# Design review: a nanobody against YebG

The target was the damage-inducible protein YebG from Gammaproteobacteria. The modelled binding site spanned several helices and a loop near the N-terminus, a largely acidic surface interspersed with methionines, leucines and lysines.

Target sequence: MAVTALYFSDRDGQDMALKNPDKMLFTTKAEADARDKMLELSEEIMVFLQRRVDNLPDELAEQCALAIAEERDLFQKALKKPELLNEDAE

Starting nanobody (VHH): QVQLVESGGGLVQAGGSLRLSCAASGSRFSFTTLGWYRQAPGKQRELVAAIDFFRTTAYADSVKGRFTISRDNAKNTVYLQMNSLKPGDTAVYYCNLYESRRGNAQNYWGQGTQVTVSS

Backbone model:
Amino acid sequence: MAVTALYFSDRDGQDMALKNPDKMLFTTKAEADARDKMLELSEEIMVFLQRRVDNLPDELAEQCALAIAEERDLFQKALKKPELLNEDAE
Amino acid sequence: QVQLVESGGGLVQAGGSLRLSCAASGSRFSFTTLGWYRQAPGKQRELVAAIDFFRTTAYADSVKGRFTISRDNAKNTVYLQMNSLKPGDTAVYYCNLYESRRGNAQNYWGQGTQVTVSS
């Protein structure tokens, strides 16, 4: 008998993950953990932005937070070399 | 704490439409998944539709193309537009708020609103 495990982030939740398998269901724990960490970072960035920017609407804050969190490694490198954030734009 | 109040249920003829609303109150609503579940007599509660913070949606196969979930974060409200209703859609519909921080998943439920679809 063979057993297959599938993994998802608790931040998505099981019901959402089962209905969105391409985006939220993974064959490795490492992939699911990476998504979980990205979602956690998105939440913290949104809270930070709304604390520091007066009257920032929820929708804009969430778009910004997601864009930054999805590029975590790029932003980490850019702390020492800021031009990296826009190098590939042209 | 978190409170969920559903409205919009009722009696409708097959082929008709209803719009359910659920007003959420409490502290933080960011990074929550809002959803609608339903339970018919003698059946288990089942997912109807869910929408996460980033607006990714999930639908039960039986309602795809007929139902649309949406959220209005400014009003802390989730909606379920139900079109082309069938008698098999008859159930109590419950609003759900799901949130998870590492190790601490929480579900909150409304009181339920009856939807009855007559043939």

Residues are numbered sequentially along each chain, not by an antibody scheme. In each round, a script mutated the running best. All structures and binding outcomes were computational predictions, and none was measured.

## Round 1: Arg102Met

Arg102, in the binder's CDR3, only grazed target Arg11. With Arg102Met, the binder was predicted to hold the target much as the starting design did, and the mutation was not kept. Methionine made only glancing contact with target Arg11 and Glu40, suggesting that little depended on this side chain at that stage.

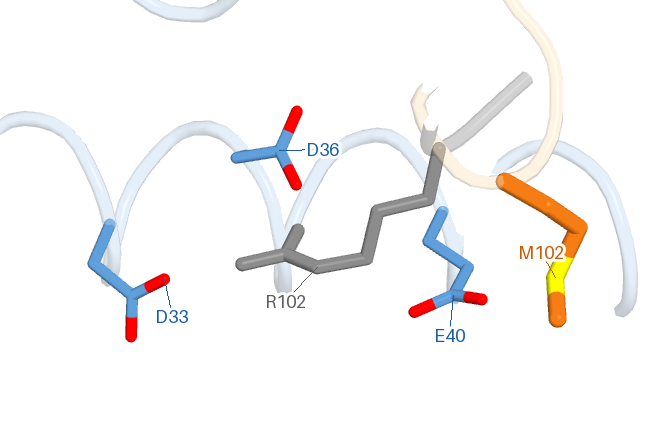
Arg102Met, with the old side chain in gray, the new one in orange and target Asp33, Asp36 and Glu40 in blue. Here and below, any dashes link polar atoms that lie close in one sampled model; the text counts only contacts that most of the models share.

## Round 2: Ser100Asn

Ser100 in CDR3 rested against target Asp10 and made a backbone hydrogen bond to target Arg11. After Ser100Asn, the binder ended up with about the same predicted affinity, so serine stayed. Asparagine added a hydrogen bond to target Asp10 and packing against Arg11, gains that may have only repaid the cost of taking its amide out of water.

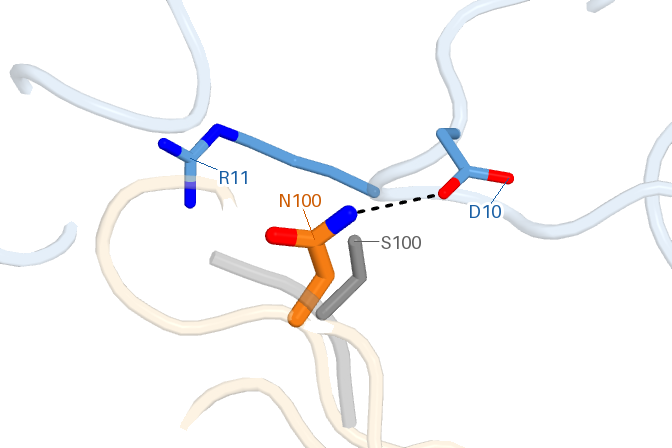
Ser100Asn beside target Asp10 and Arg11.

## Round 3: Ala50Lys

Ala50 in CDR2 lay just within reach of target Met16. The Ala50Lys variant was a worse predicted binder than the running best and was dropped. Lysine brushed target Asp15 and Met16 without forming a salt bridge, and binder Tyr37 lost its packing on Asp15. A long, charged side chain probably fitted this space poorly.

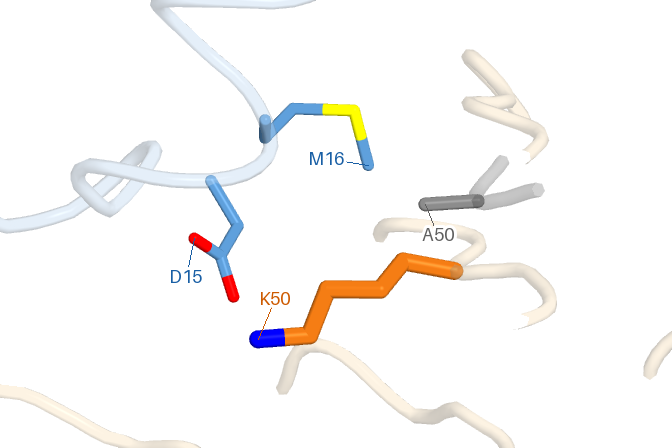
Ala50Lys with target Asp15 and Met16.

## Round 4: Ala58Met and Ser100Lys

Ala58 in CDR2 sat against target Lys19, while Ser100 in CDR3 met target Asp10 and Arg11. Computed affinity for the pair fell far below the running best, and neither mutation was kept. The variant could not be placed reliably on the target. Either longer side chain might have crowded the interface, but their effects could not be separated.

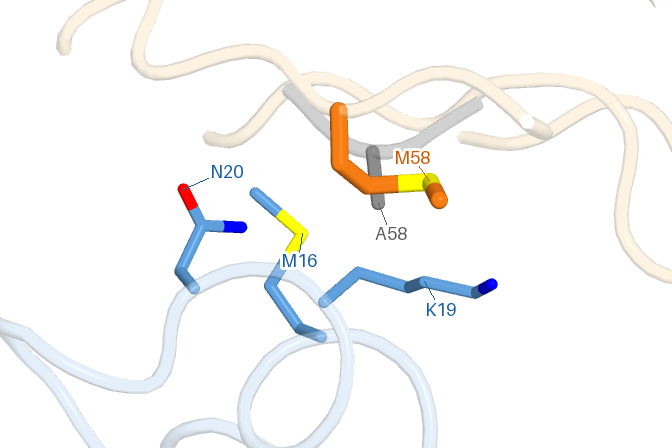
Ala58Met with target Met16, Lys19 and Asn20.

## Round 5: Phe53Tyr and Phe54Asp

In CDR2, Phe53 leaned on target Glu62, and Phe54 covered target Leu39 and Leu66. With Phe53Tyr and Phe54Asp, the modelled association seemed to improve, and this variant became the running best.

Tyr53 took over the leucine patch, while Asp54 formed a salt bridge with target Lys23 despite lying near target Glu70. In CDR1, Arg28 gained a salt bridge to target Asp58 and Phe31 a backbone hydrogen bond to target Glu62. Binder Tyr37 lost its packing on target Asp15, and binder Ser100 its backbone bond to target Arg11. One ring may have been enough for the leucines, freeing its neighbor to pair with a charge.

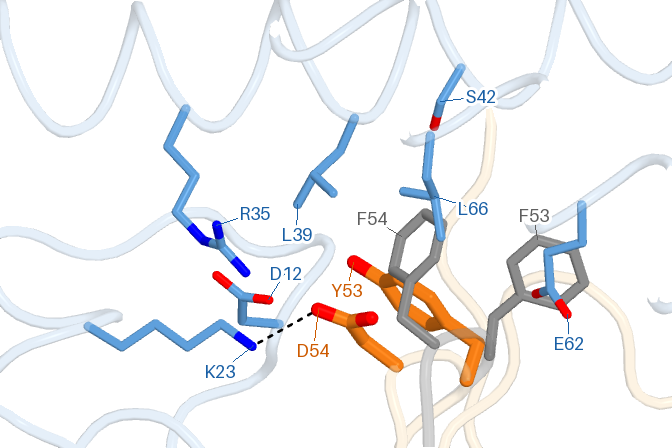
Phe53Tyr and Phe54Asp among target residues including Lys23, Leu39, Glu62 and Leu66.

## Round 6: Arg55Lys

Arg55 in CDR2 formed a salt bridge with target Glu59 in the running best. The Arg55Lys variant seemed, in the prediction, to bind about as strongly, and arginine stayed. Lysine scarcely reached Glu59, so the bridge probably contributed little, as is common for ion pairs exposed to water.

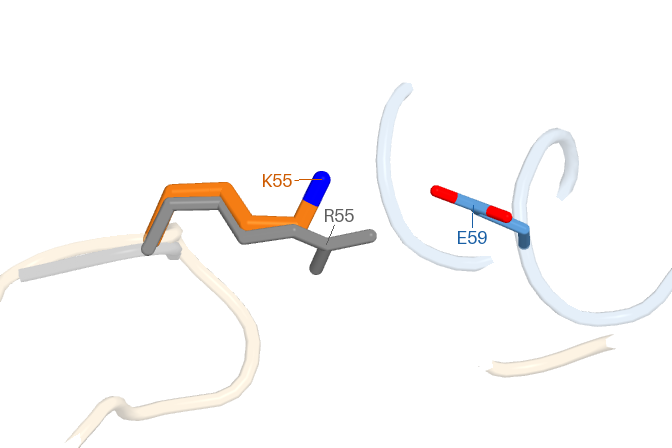
Arg55Lys beside target Glu59.

## Round 7: Tyr53Phe

Tyr53 in CDR2 lay on target Leu39 and Leu66, and this mutation restored the original residue. With Tyr53Phe, the binder was predicted to bind more tightly and became the running best.

Phenylalanine kept both leucines and added packing on target Glu62, while binder Ser100 regained its backbone bond to target Arg11. A ring without a hydroxyl may have suited the greasy patch better. Phe54Asp was now the only difference from the start, which isolated it as a predicted gain in its own right.

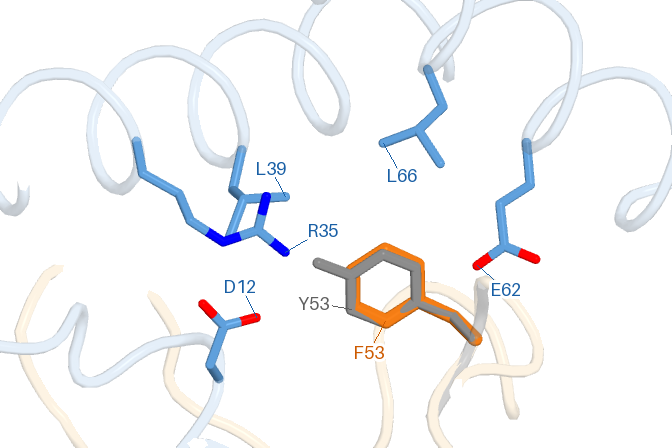
Tyr53Phe with target Asp12, Arg35, Leu39, Glu62 and Leu66.

## Round 8: Thr56Ile and Thr57Leu

In CDR2, Thr56 touched target Asn20 and Met24 and hydrogen-bonded to target Lys23, while Thr57 made a backbone hydrogen bond to Asn20. With Thr56Ile and Thr57Leu, predicted binding ended up far worse, and both threonines stayed. No dependable bound arrangement emerged, so there were no contacts to show whether one mutation or the pairing was responsible.

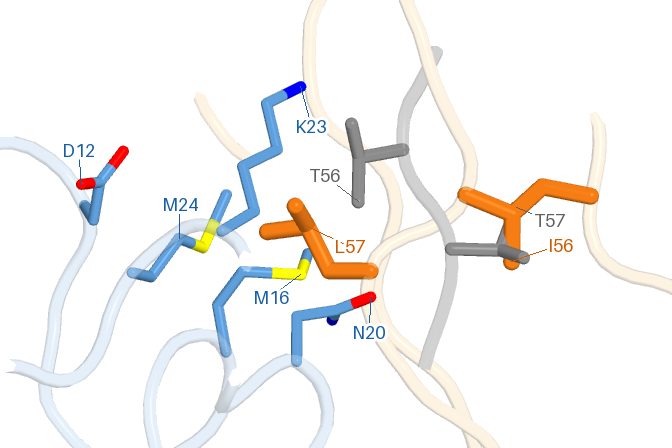
Thr56Ile and Thr57Leu laid onto the earlier design's pose, with target Asp12, Met16, Asn20, Lys23 and Met24.

## Round 9: Ser30Arg

Ser30 in CDR1 rested on target Met46. The Ser30Arg variant was computed to be a far worse binder than the running best and was discarded. Arginine still lay against Met46, and the contacts did not explain the loss.

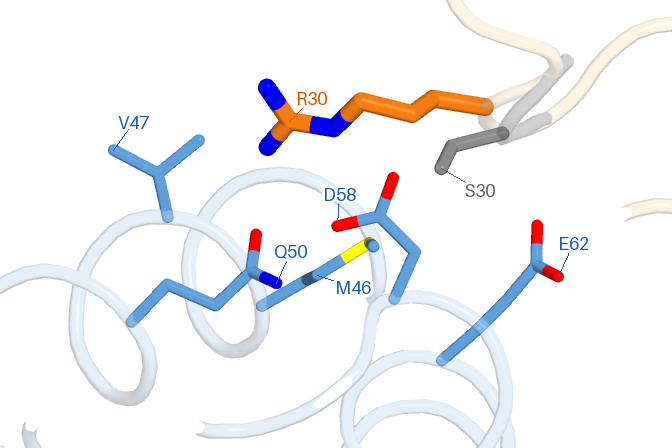
Ser30Arg with target Met46, Val47, Gln50, Asp58 and Glu62.

## Round 10: Thr57Ile

Thr57 in CDR2 met target Asn20 through a backbone hydrogen bond. Predicted affinity was retained with Thr57Ile, and the running best was unchanged. Isoleucine lost that bond and only skimmed target Met16 and Asn20. Binder Thr56 gained packing on Met16, while binder Phe53 lost it on target Glu62. Threonine itself therefore appeared dispensable at position 57.

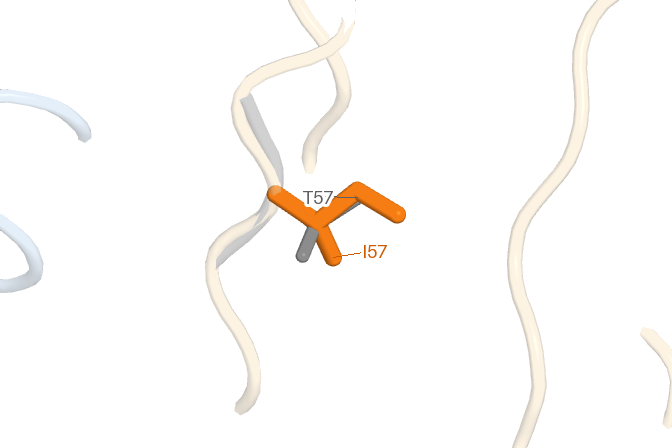
Thr57Ile, with no target residue close enough to be drawn.

## Round 11: Thr56Ile

Thr56 in CDR2, which touched target Asn20 and Met24 and hydrogen-bonded to target Lys23, was now mutated alone. With Thr56Ile, the modelled association seemed to hold, but the mutation was not adopted.

Isoleucine lay against target Met16, Asn20 and Met24, and binder Thr33 and Asp52 also settled onto Met16. This packing may have offset the loss of the hydrogen bond, of binder Asp54's salt bridge to target Lys23 and of binder Phe53's contact with target Glu62. The large drop in round 8 thus pointed to Leu57 or the combination.

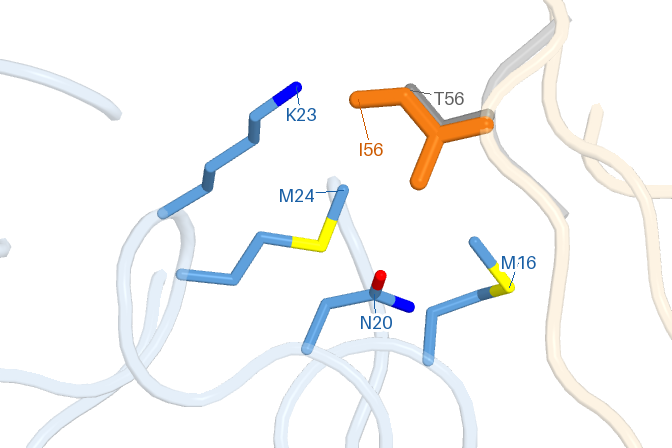
Thr56Ile with target Met16, Asn20, Lys23 and Met24.

## Round 12: Tyr59Leu and Ala105Leu

Tyr59 in CDR2 made a backbone hydrogen bond to target Lys19, and Ala105 in CDR3 grazed target Asp10. The double variant was expected to bind about as strongly as the running best and was not kept. Leu59 only brushed Lys19, and Leu105 found no lasting partner, suggesting that both positions were peripheral.

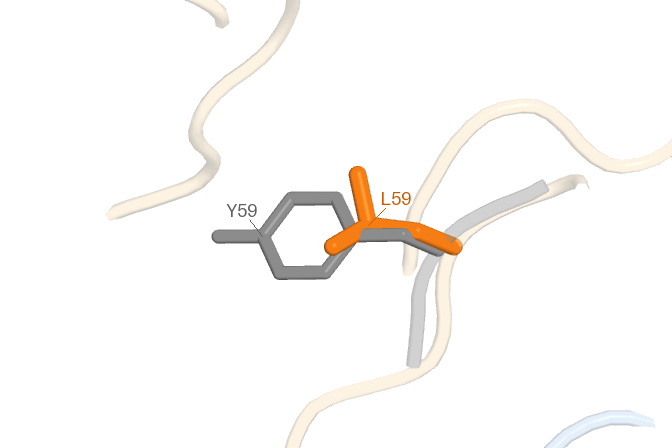
Tyr59Leu, with no target residue near enough to be shown.

## Round 13: Phe53Val and Tyr59His

In CDR2, Phe53 spanned target Leu39, Glu62 and Leu66, and Tyr59 had its backbone bond to target Lys19. Carrying Phe53Val and Tyr59His, the binder was predicted to bind far more loosely and was set aside.

Valine no longer reached target Leu39, and histidine made only faint contact with Lys19. Since position 59 had tolerated leucine, losing the ring at 53 was the likelier cause, although neither mutation was tested alone.

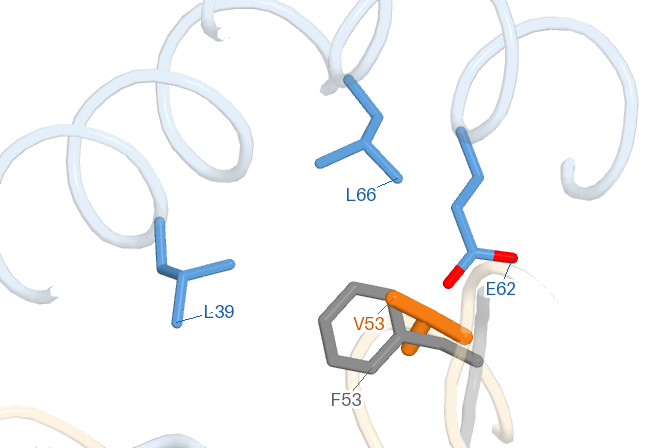
Phe53Val with target Leu39, Glu62 and Leu66.

## Round 14: Phe31Asn

Phe31 in CDR1 lay across target Ser42, Glu43, Met46 and Glu62, with a backbone hydrogen bond to the last. As for Phe31Asn, the binder ended up binding worse in the prediction, so phenylalanine stayed.

Asparagine kept the backbone bond and hydrogen-bonded to target Glu43 and the backbone of target Leu39, but packed only against Glu43. The new polar bonds apparently could not replace the ring's broad coverage.

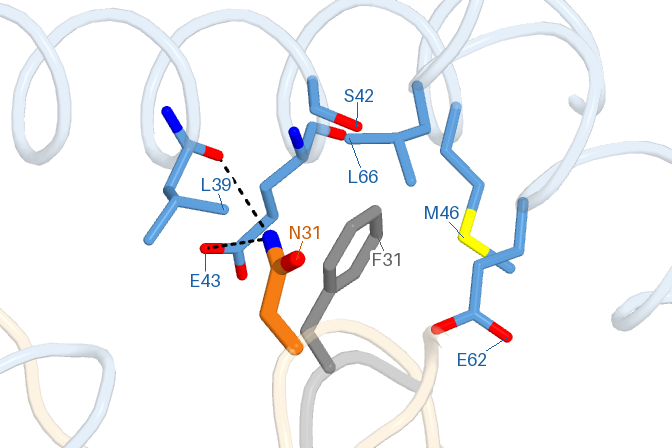
Phe31Asn with target Leu39, Ser42, Glu43, Met46, Glu62 and Leu66.

## Round 15: Glu99Tyr

Glu99 in CDR3 had no persistent contact with the target. Computed affinity improved with Glu99Tyr, and the variant became the running best.

Tyrosine lay against target Glu43 and hydrogen-bonded to it. Binder Arg101 gained a salt bridge with target Glu44, and framework Asn73 met target Glu59, though binder Ser100 lost its backbone bond and packing with target Arg11. The gain plausibly came both from the new contacts and from removing a negative charge near an acidic helix.

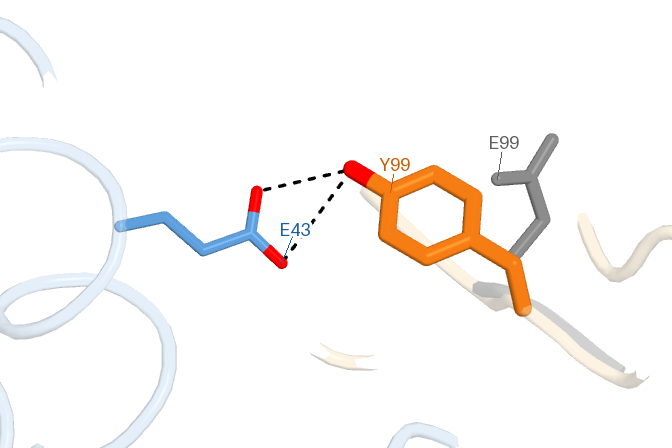
Glu99Tyr beside target Glu43.

## Round 16: Ser30Arg

Ser30 in CDR1 still rested on target Met46 when Ser30Arg was tried on the design carrying Tyr99. The modelled association seemed to deteriorate, and serine was retained. Arginine touched target Met46 and Asp58 without forming a salt bridge, and binder Asn73 lost its packing on target Glu59. Losses in both backgrounds suggested that this position accommodated a bulky cation poorly.

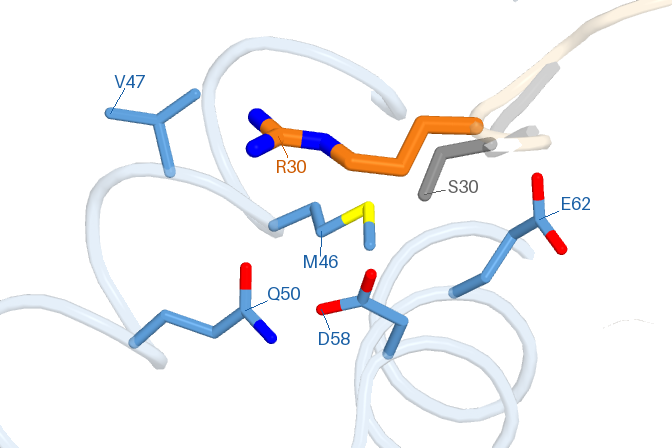
Ser30Arg among target Met46, Val47, Gln50, Asp58 and Glu62.

## Round 17: Thr33Leu and Phe53Arg

Thr33 in CDR1 lightly touched target Asp12 and Met16, while Phe53 in CDR2 covered target Leu39, Glu62 and Leu66. With Thr33Leu and Phe53Arg, the predicted association seemed to weaken, and neither was kept.

Leu33 packed against target Met16, but Arg53 retained only target Leu66. Binder Asp54 lost its packing on Leu66, and binder Arg102 its salt bridge with target Glu44. A charge on the leucine patch was a plausible cause, though Leu33 could have contributed.

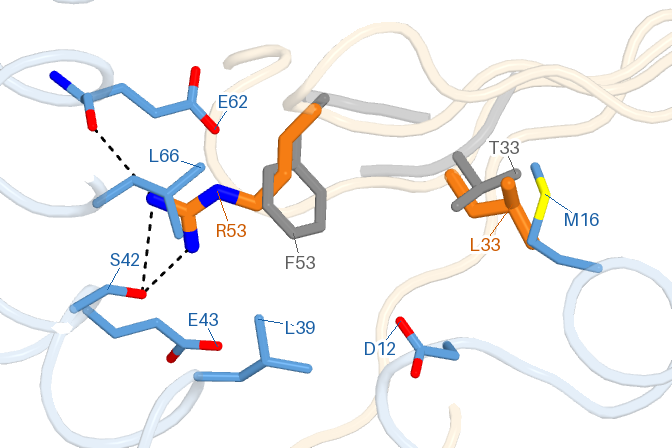
Thr33Leu and Phe53Arg among target residues including Met16, Leu39, Glu62 and Leu66.

## The final design: Phe54Asp and Glu99Tyr

The best design overall came from round 15 and differed from the start only by Phe54Asp and Glu99Tyr. It was predicted to bind far better than the starting nanobody, and its interface was modelled with confidence.

Final sequence: QVQLVESGGGLVQAGGSLRLSCAASGSRFSFTTLGWYRQAPGKQRELVAAIDFDRTTAYADSVKGRFTISRDNAKNTVYLQMNSLKPGDTAVYYCNLYYSRRGNAQNYWGQGTQVTVSS

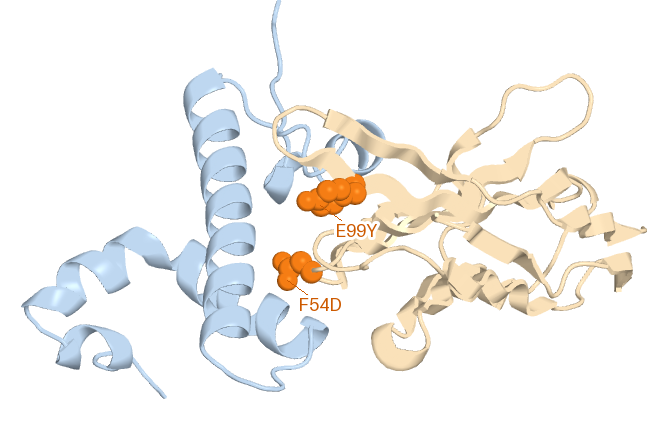
The whole final complex, with the target in pale blue, the binder in pale orange and the Phe54Asp and Glu99Tyr side chains as orange spheres.

## What YebG wanted from a binder

The predictions favored aromatic rings on the target's helices: binder Phe31 across target Ser42, Glu43, Met46 and Glu62, and binder Phe53 on target Leu39 and Leu66, where it outperformed tyrosine. Around these rings they favored residues matched to the local charge. Binder Asp54 paired with target Lys23, and binder Tyr99, in place of an acid, joined Arg101 and Arg102 against target Glu43 and Glu44.

Binder positions 55, 56, 57, 59, 100, 102 and 105 each accepted a substitution without predicted gain, although position 102 was tested before its salt bridge appeared. The predictions favored keeping the small Ser30 and Ala50 over long, positively charged replacements, despite the target's acidity. They also went against pairing Met58 with Lys100 or Ile56 with Leu57, and against every variant that gave up the ring at binder position 31 or 53.